Researcher: The target is a hemerythrin-like domain-containing protein from Actinomycetes, and the site is a helical surface rich in charged residues. The binder is a nanobody, numbered sequentially rather than by an antibody scheme.

Target: MSESQTAPNPLLDELKWVHGMLRRDLAACRRLAADAARGAPAGEIREGLSRLRSQGPLFQLRTNCLAFCRFVHHHHGLEDAAVFPRVRRTAPHLAAAVDRLEADHRVVSDLLDEVEAAAGDLTGDAAAQARARLAAALDTLADHLLEHLDYEEDVLGPVFLTW

Starting nanobody: DVQLVESGGGLVQPGGSLRLSCAASGRTLIGHIVGWFRQAPGKEREFVVAIRGRRVASDAVSLEGRFTISRDNAKNTVYLQINSLRPEDTAVYYCASSDPSGKLGDVEESDFDYWGQGTLVTVSS

A model of the two together, with the target as the first chain:
């Protein structure tokens, strides 16, 4: 059996794997946030059984959103520190594209901060407002992050194949 | 789940224009890949154009500058503007969307999870 040589590229494979996780995890957070925003109003939270159901999913939503935000910050930090400088050195014709990618990371960082703030408020007295705020923050984040991931793969994919 | 309803089709003269709409309900289209496909009589359904955010992916043949996709998040609607219509543009036009976890890239029909019923565009000869 001959080895089919789809040229393995660990950096491209890792990029695609991480971005796939980001897309899936963001979609999951958005689904949970939309469901929570349609869920019981604050008055129903005080009922024993209803409160248990409401608080359990809200704790999981908060935990998932905070973990997601931490992972995106880490991933972008590695790209800013290690990947983008190497692209600038080895493919200087892509400098403007790298400038765009770095600017996208700053926009995404601000949007992640808003998601973190809204998720932190899910367990407070204003939980109904926090649920709506979180859903809106996740939609805004998705509008920017998903476009950024698509663009980054288009820019970095061909470059990684030469590394 | 997402429900998609196309509208705006009809009978037009060659050289005319139409704007097709794809209105979604159930869930927001924000983050979804939304595409337009068309199926001419006796032919296989073919990809025309797709959008996520501000990024557009199109079939190079359809890019003669005649097809423009846009979105209006407030109305949860995606539009296809078709200009300089030709008889060969006669087809049923379908709107389709992919789960936000998908990637905008080389677009295949199998990448799309939700489909509208289609709207007929007829260009008189």
């Amino acid at each position: 059996m001959s080895e089919s040589q789809t040229a393995p590229n660990p950096l491209l494979d890792e990029l695609k794997w991480v971005h796939g996780m980001l897309r899936r995890d963001l979609a999951a957070c958005r689904r949970l946030a939309a469901d929570a925003a349609r869920g019981a109003p604050a008055g129903e939270i005080r009922e024993g059984l209803s409160r248990l159901r409401s608080q359990g999913p809200l704790f999981q939503l908060r935990t998932n959103c905070l973990a997601f935000c931490r992972f995106v910050h880490h991933h972008h930090g590695l790209e800013d520190a290690a990947v983008f400088p190497r692209v600038r050195r080895t493919a200087p014709h892509l400098a403007a594209a790298v400038d765009r990618l770095e600017a996208d990371h700053r926009v995404v960082s601000d949007l992640l901060d808003e998601v973190e703030a809204a998720a932190g408020d899910l367990t407070g007295d204003a939980a109904a407002q926090a649920r709506a705020r979180l859903a809106a923050a996740l939609d805004t984040l998705a509008d920017h992050l998903l476009e950024h991931l698509d663009y980054e793969e288009d820019v970095l994919g061909p470059v990684f194949l030469t590394w | 789940d997402v429900q998609l309803v196309e509208s705006g089709g009809g009978l037009v003269q060659p050289g005319g224009s139409l704007r097709l709409s794809c209105a979604a309900s159930g869930r927001t289209l924000i983050g979804h890949i939304v595409g337009w496909f068309r199926q001419a009589p006796g032919k296989e359904r073919e990809f025309v154009v797709a959008i996520r955010g501000r990024r557009v992916a199109s079939d190079a043949v359809s890019l003669e500058g005649r097809f423009t996709i846009s979105r209006d998040n407030a109305k949860n609607t995606v539009y296809l503007q078709i200009n300089s219509l030709r008889p060969e543009d006669t087809a049923v036009y379908y709107c389709a969307s992919s789960d936000p976890s998908g990637k905008l890239g080389d677009v295949e029909e199998s990448d799309f999870d939700y489909w509208g019923q289609g709207t007929l565009v007829t260009v008189s000869s």

Modeller: Every structure and binding effect here is a model's prediction, and none is an experimental finding.

Researcher: In the binder's CDR3, D99 forms a salt bridge with target R31, while L104 rests against target D150 and hydrogen-bonds to it through the backbone. What does D99E/L104Y do?

Modeller: Computed binding goes down, and no reliable pose emerges. The longer acid or the bulkier ring may fit poorly, but their effects can't be separated.

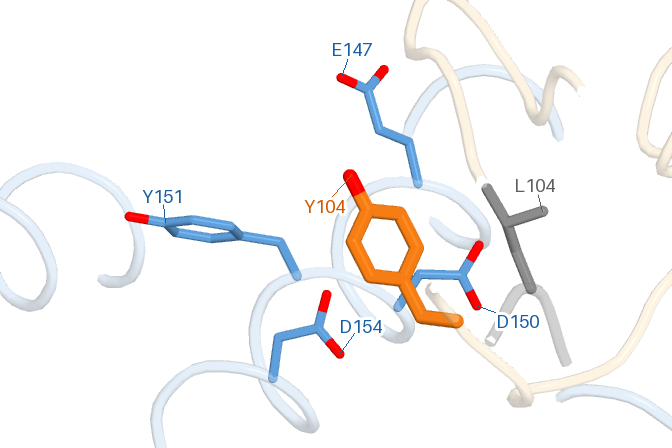
L104Y is overlaid on the starting pose near target D150 and Y151, with the old side chain gray, the new one orange and target residues blue. In every panel, a dashed line is a polar contact in that particular model; the description keeps to bonds found in a majority of the models.

Researcher: R55 in CDR2 lies against target D150 and Y151 and pairs with D154. What about R55K?

Modeller: It comes out behind in the prediction, with its placement uncertain. Lysine keeps the charge, so arginine's reach and flat, hydrogen-bonding tip probably matter.

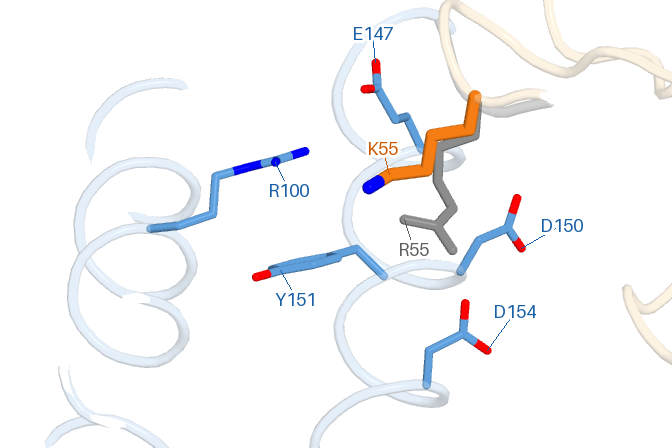
R55K is overlaid on the starting pose beside target D150, Y151 and D154.

Researcher: R52, also in CDR2, touches target L146 and bridges to D150, but sits near the target's like-charged R23. How does R52I fare?

Modeller: It is inferior by the score and has no dependable pose. Losing the salt bridge may cost more than easing the repulsion gains.

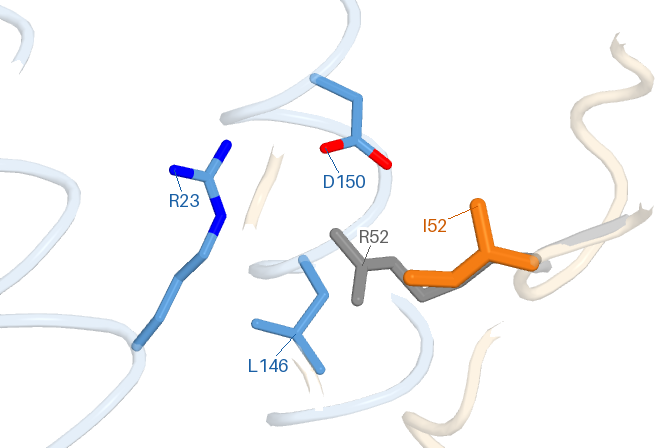
R52I is overlaid on the starting pose among target R23, L146 and D150.

Researcher: P100 in CDR3 only grazes target R23, A27, R30 and L146. And P100M?

Modeller: The design falls behind in the prediction, and its contacts are unresolved. Proline may serve by restraining the loop, which flexible methionine cannot do.

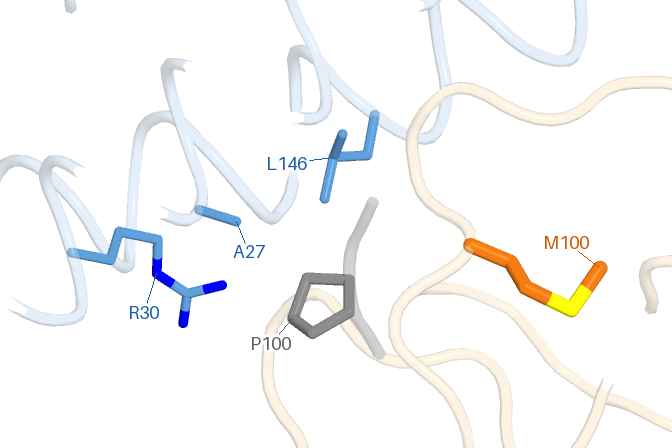
P100M is overlaid on the starting pose near target A27, R30 and L146.

Researcher: R52Y/R55Q replaces the arginines paired with target D150 and D154. What follows?

Modeller: Computed binding drops, without a trustworthy pose. Both replacements can hydrogen-bond, but neither offers these acids a positive charge, which may explain the loss.

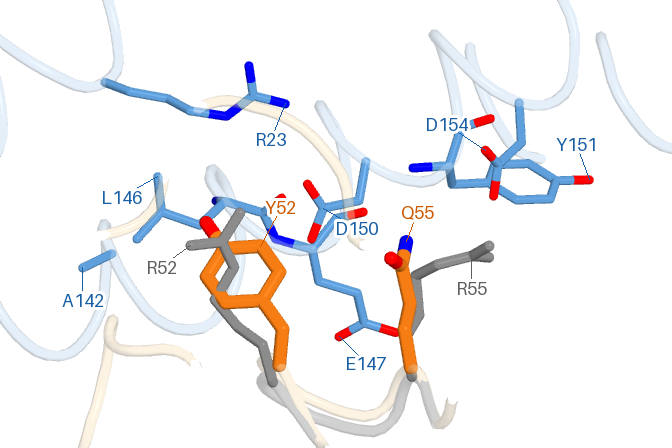
R52Y/R55Q is overlaid on the starting pose near target L146, D150, Y151 and D154.

Researcher: S101 in CDR3 sits against target R23 and R24. What happens with S101Y?

Modeller: By the score it is inferior to the start, which remains the running best. Its placement is unclear, though the ring may be too large for this spot.

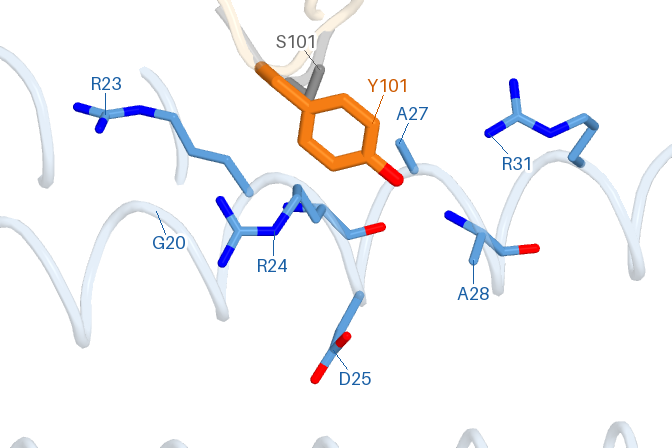
S101Y is overlaid on the starting pose near target R23, R24 and A27.

Researcher: Its neighbour G102 just brushes target R23. What does G102A do?

Modeller: Computed binding goes down, and the pose is unsettled. So light a contact doesn't explain the loss.

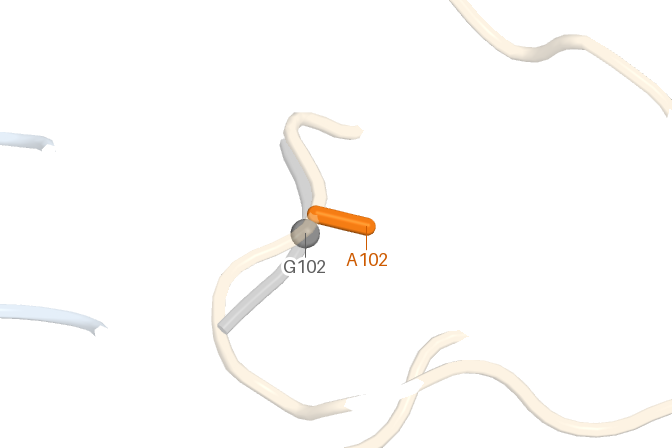
G102A is shown with no target residue close enough to draw.

Researcher: K103 in CDR3 lies against target R23 and E153, forming a salt bridge with the latter. How about K103S?

Modeller: It comes out far ahead in the prediction and becomes the running best. S103 hydrogen-bonds to target E153. Elsewhere, the binder's G102 backbone gains a hydrogen bond to target R23, and binder D106 gains a salt bridge to target K16. Removing a long, positive side chain from beside that arginine plausibly lets the loop settle while keeping a polar link to the glutamate.

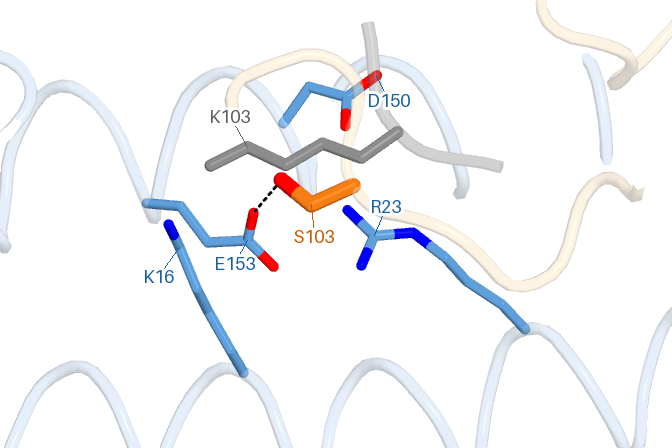
K103S is shown with target K16, R23, D150 and E153.

Researcher: With K103S carried forward, binder S101 touches target R24, and D106 in the same loop pairs with target K16. What does S101N/D106S give?

Modeller: Computed binding falls sharply. N101 still touches target R24, while S106 makes a hydrogen bond to target K16 in place of the salt bridge. Binder R54 also ends up near the target's like-charged R100. The lost charge pair is a plausible cause, but neither mutation is isolated.

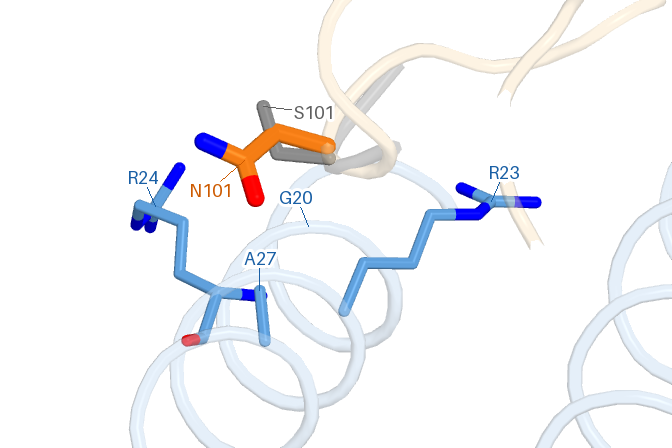
S101N is shown with target G20, R23, R24 and A27.

Researcher: In the running best, R55 lies along target E147, D150 and Y151 and bridges to D154, with target R100 nearby. What about R55G?

Modeller: That design is far inferior by the score, with no reliable pose. Glycine gives up both the packing and the salt bridge, which probably outweighs any relief from repulsion.

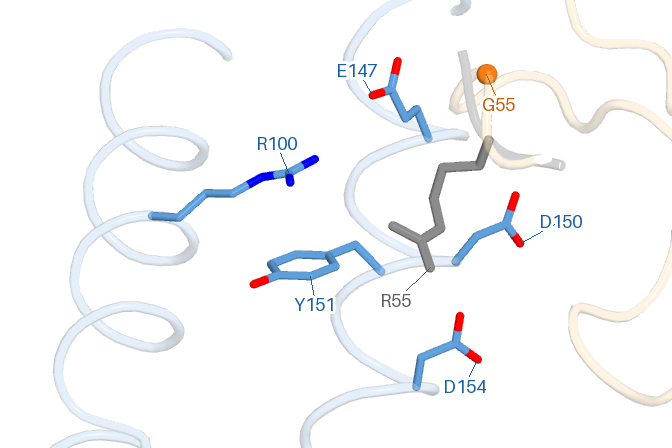
R55G is overlaid on the earlier pose near target R100, E147, D150, Y151 and D154.

Researcher: G31 in CDR1 skims target R30 and L146, and binder R52 still pairs with target D150. How does G31S/R52K do?

Modeller: It lands far behind in the prediction and cannot be placed with confidence. Lysine may miss arginine's geometry, or serine may disturb CDR1.

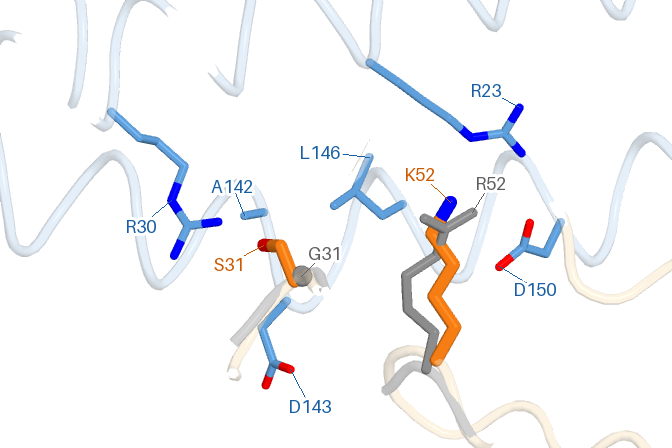
G31S/R52K is overlaid on the earlier pose near target R23, R30, L146 and D150.

Researcher: And R55T, at the position that meets target Y151 and pairs with D154?

Modeller: Computed binding goes down steeply, and the pose is uncertain. Together with the lysine and glycine designs, this suggests the position needs arginine's length and shape as well as its charge.

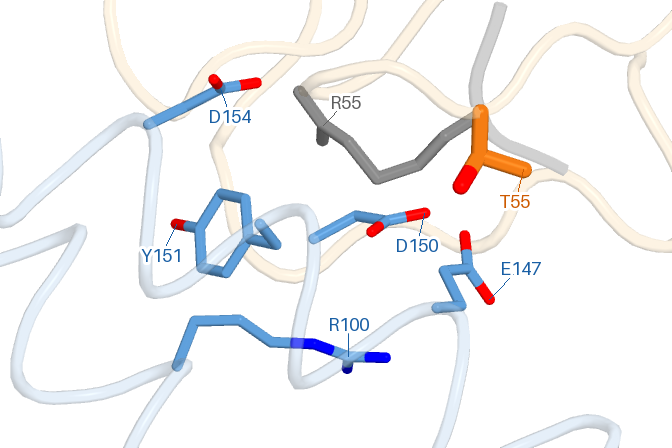
R55T is shown with target R100, E147, D150, Y151 and D154.

Researcher: Binder L104 still has its packing and backbone hydrogen bond with target D150. What does L104N do?

Modeller: By the score it is far inferior, with no dependable pose. Asparagine could make the same backbone bond, so leucine's nonpolar side chain may be what positions this stretch of loop.

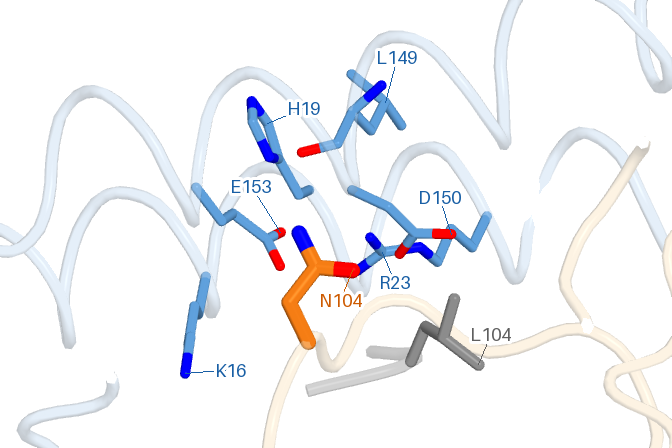
L104N is overlaid on the earlier pose near target R23, L149, D150 and E153.

Researcher: R54 in CDR2 engages target E147 through packing, a salt bridge and a backbone hydrogen bond. What about R54K?

Modeller: It comes out about level in the prediction, so the running best keeps R54. K54 only grazes target E147, and binder R27 now lies near the target's like-charged R31. The contacts don't explain the tie, but this position seems more tolerant than binder position 55.

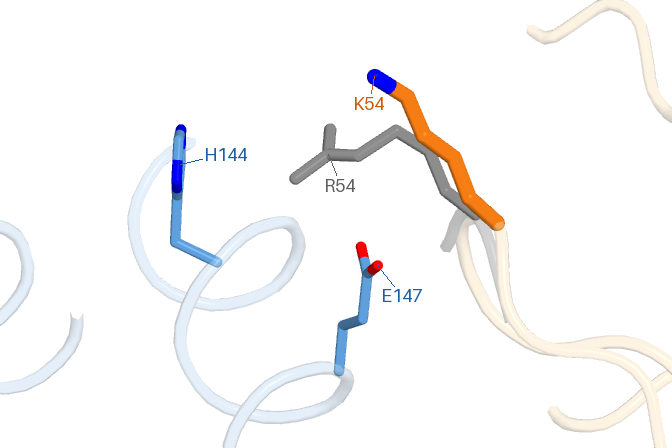
R54K is shown with target H144 and E147.

Researcher: Binder S101 rests against target R24. How does S101T fare?

Modeller: Computed binding goes up, and the mutation joins K103S in the running best. T101 touches the same arginine, so the contacts offer no clear cause. One extra methyl group may improve the fit or steady the loop without tyrosine's bulk.

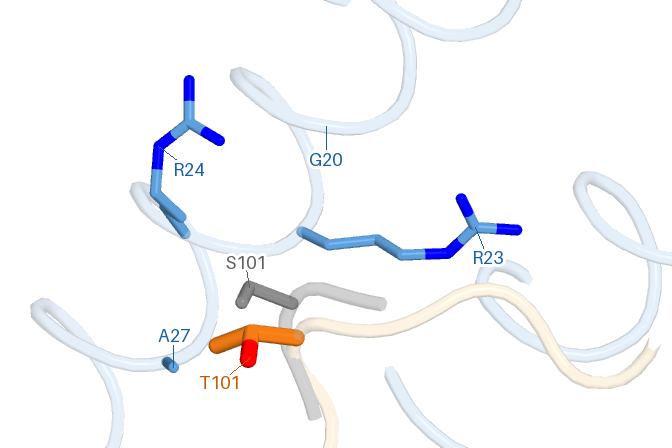
S101T is shown with target G20, R23, R24 and A27.

Researcher: V56 in CDR2 has no lasting target contact, while the binder's G102 backbone hydrogen-bonds to target R23. What does V56I/G102I do?

Modeller: It is superior by the score and becomes the running best. I56 still makes no steady contact, and I102 merely brushes target R23, without the hydrogen bond. The contacts don't account for the gain, and neither mutation can be credited alone. Since G102A falls behind in the starting background, the effect at that position may depend on the side chain or its surroundings.

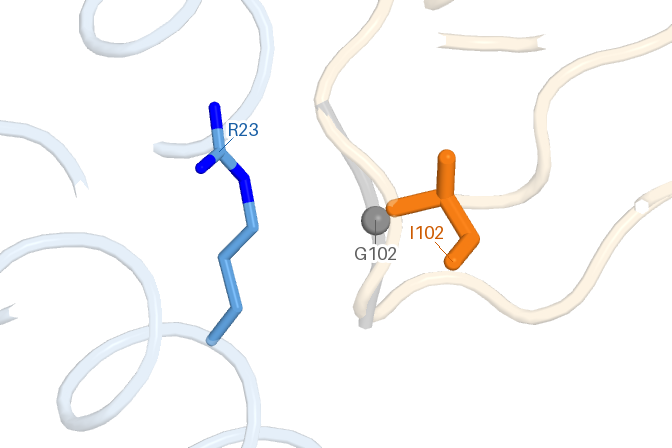
G102I is shown with target R23.

Researcher: Which design is best overall?

Modeller: The one carrying V56I/S101T/G102I/K103S. It comes out far ahead of the start in the prediction, and its interface is modelled with confidence.

Final nanobody: DVQLVESGGGLVQPGGSLRLSCAASGRTLIGHIVGWFRQAPGKEREFVVAIRGRRIASDAVSLEGRFTISRDNAKNTVYLQINSLRPEDTAVYYCASSDPTISLGDVEESDFDYWGQGTLVTVSS

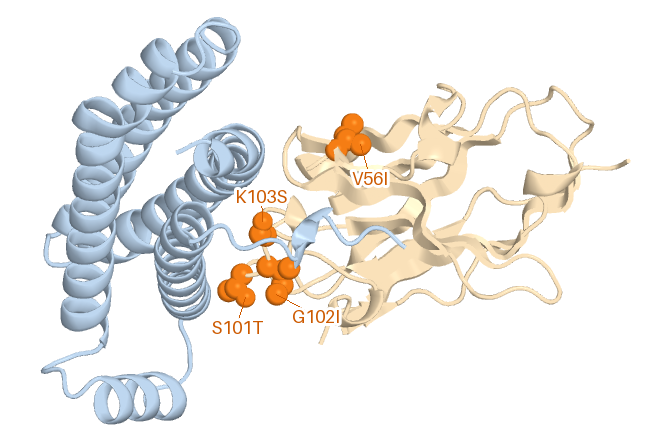
The final complex shows the target in pale blue and the binder in pale orange, with side chains that differ from the start as orange spheres.

Researcher: What does this target want from a binder?

Modeller: The predictions favor arginines facing its acidic stretch: binder R52 with target D150, R55 with target D154, and R54 with target E147. The case is strongest for R55, while position 54 also accepts lysine. Binder I30 lies against target D139 and D143, and framework R71 and N73 also engage that D143, though no mutation tests these three.

In CDR3, near the target's basic residues, they favor small hydroxyl side chains: threonine at 101 against target R23 and R24, and serine at 103 bonded to target E153. They also favor keeping binder P100 and L104 and, less certainly, D106 opposite target K16.

They argue against replacing binder R52 or R55, and against a bulky ring at 101, a long positive side chain at 103 or a small polar one at 104.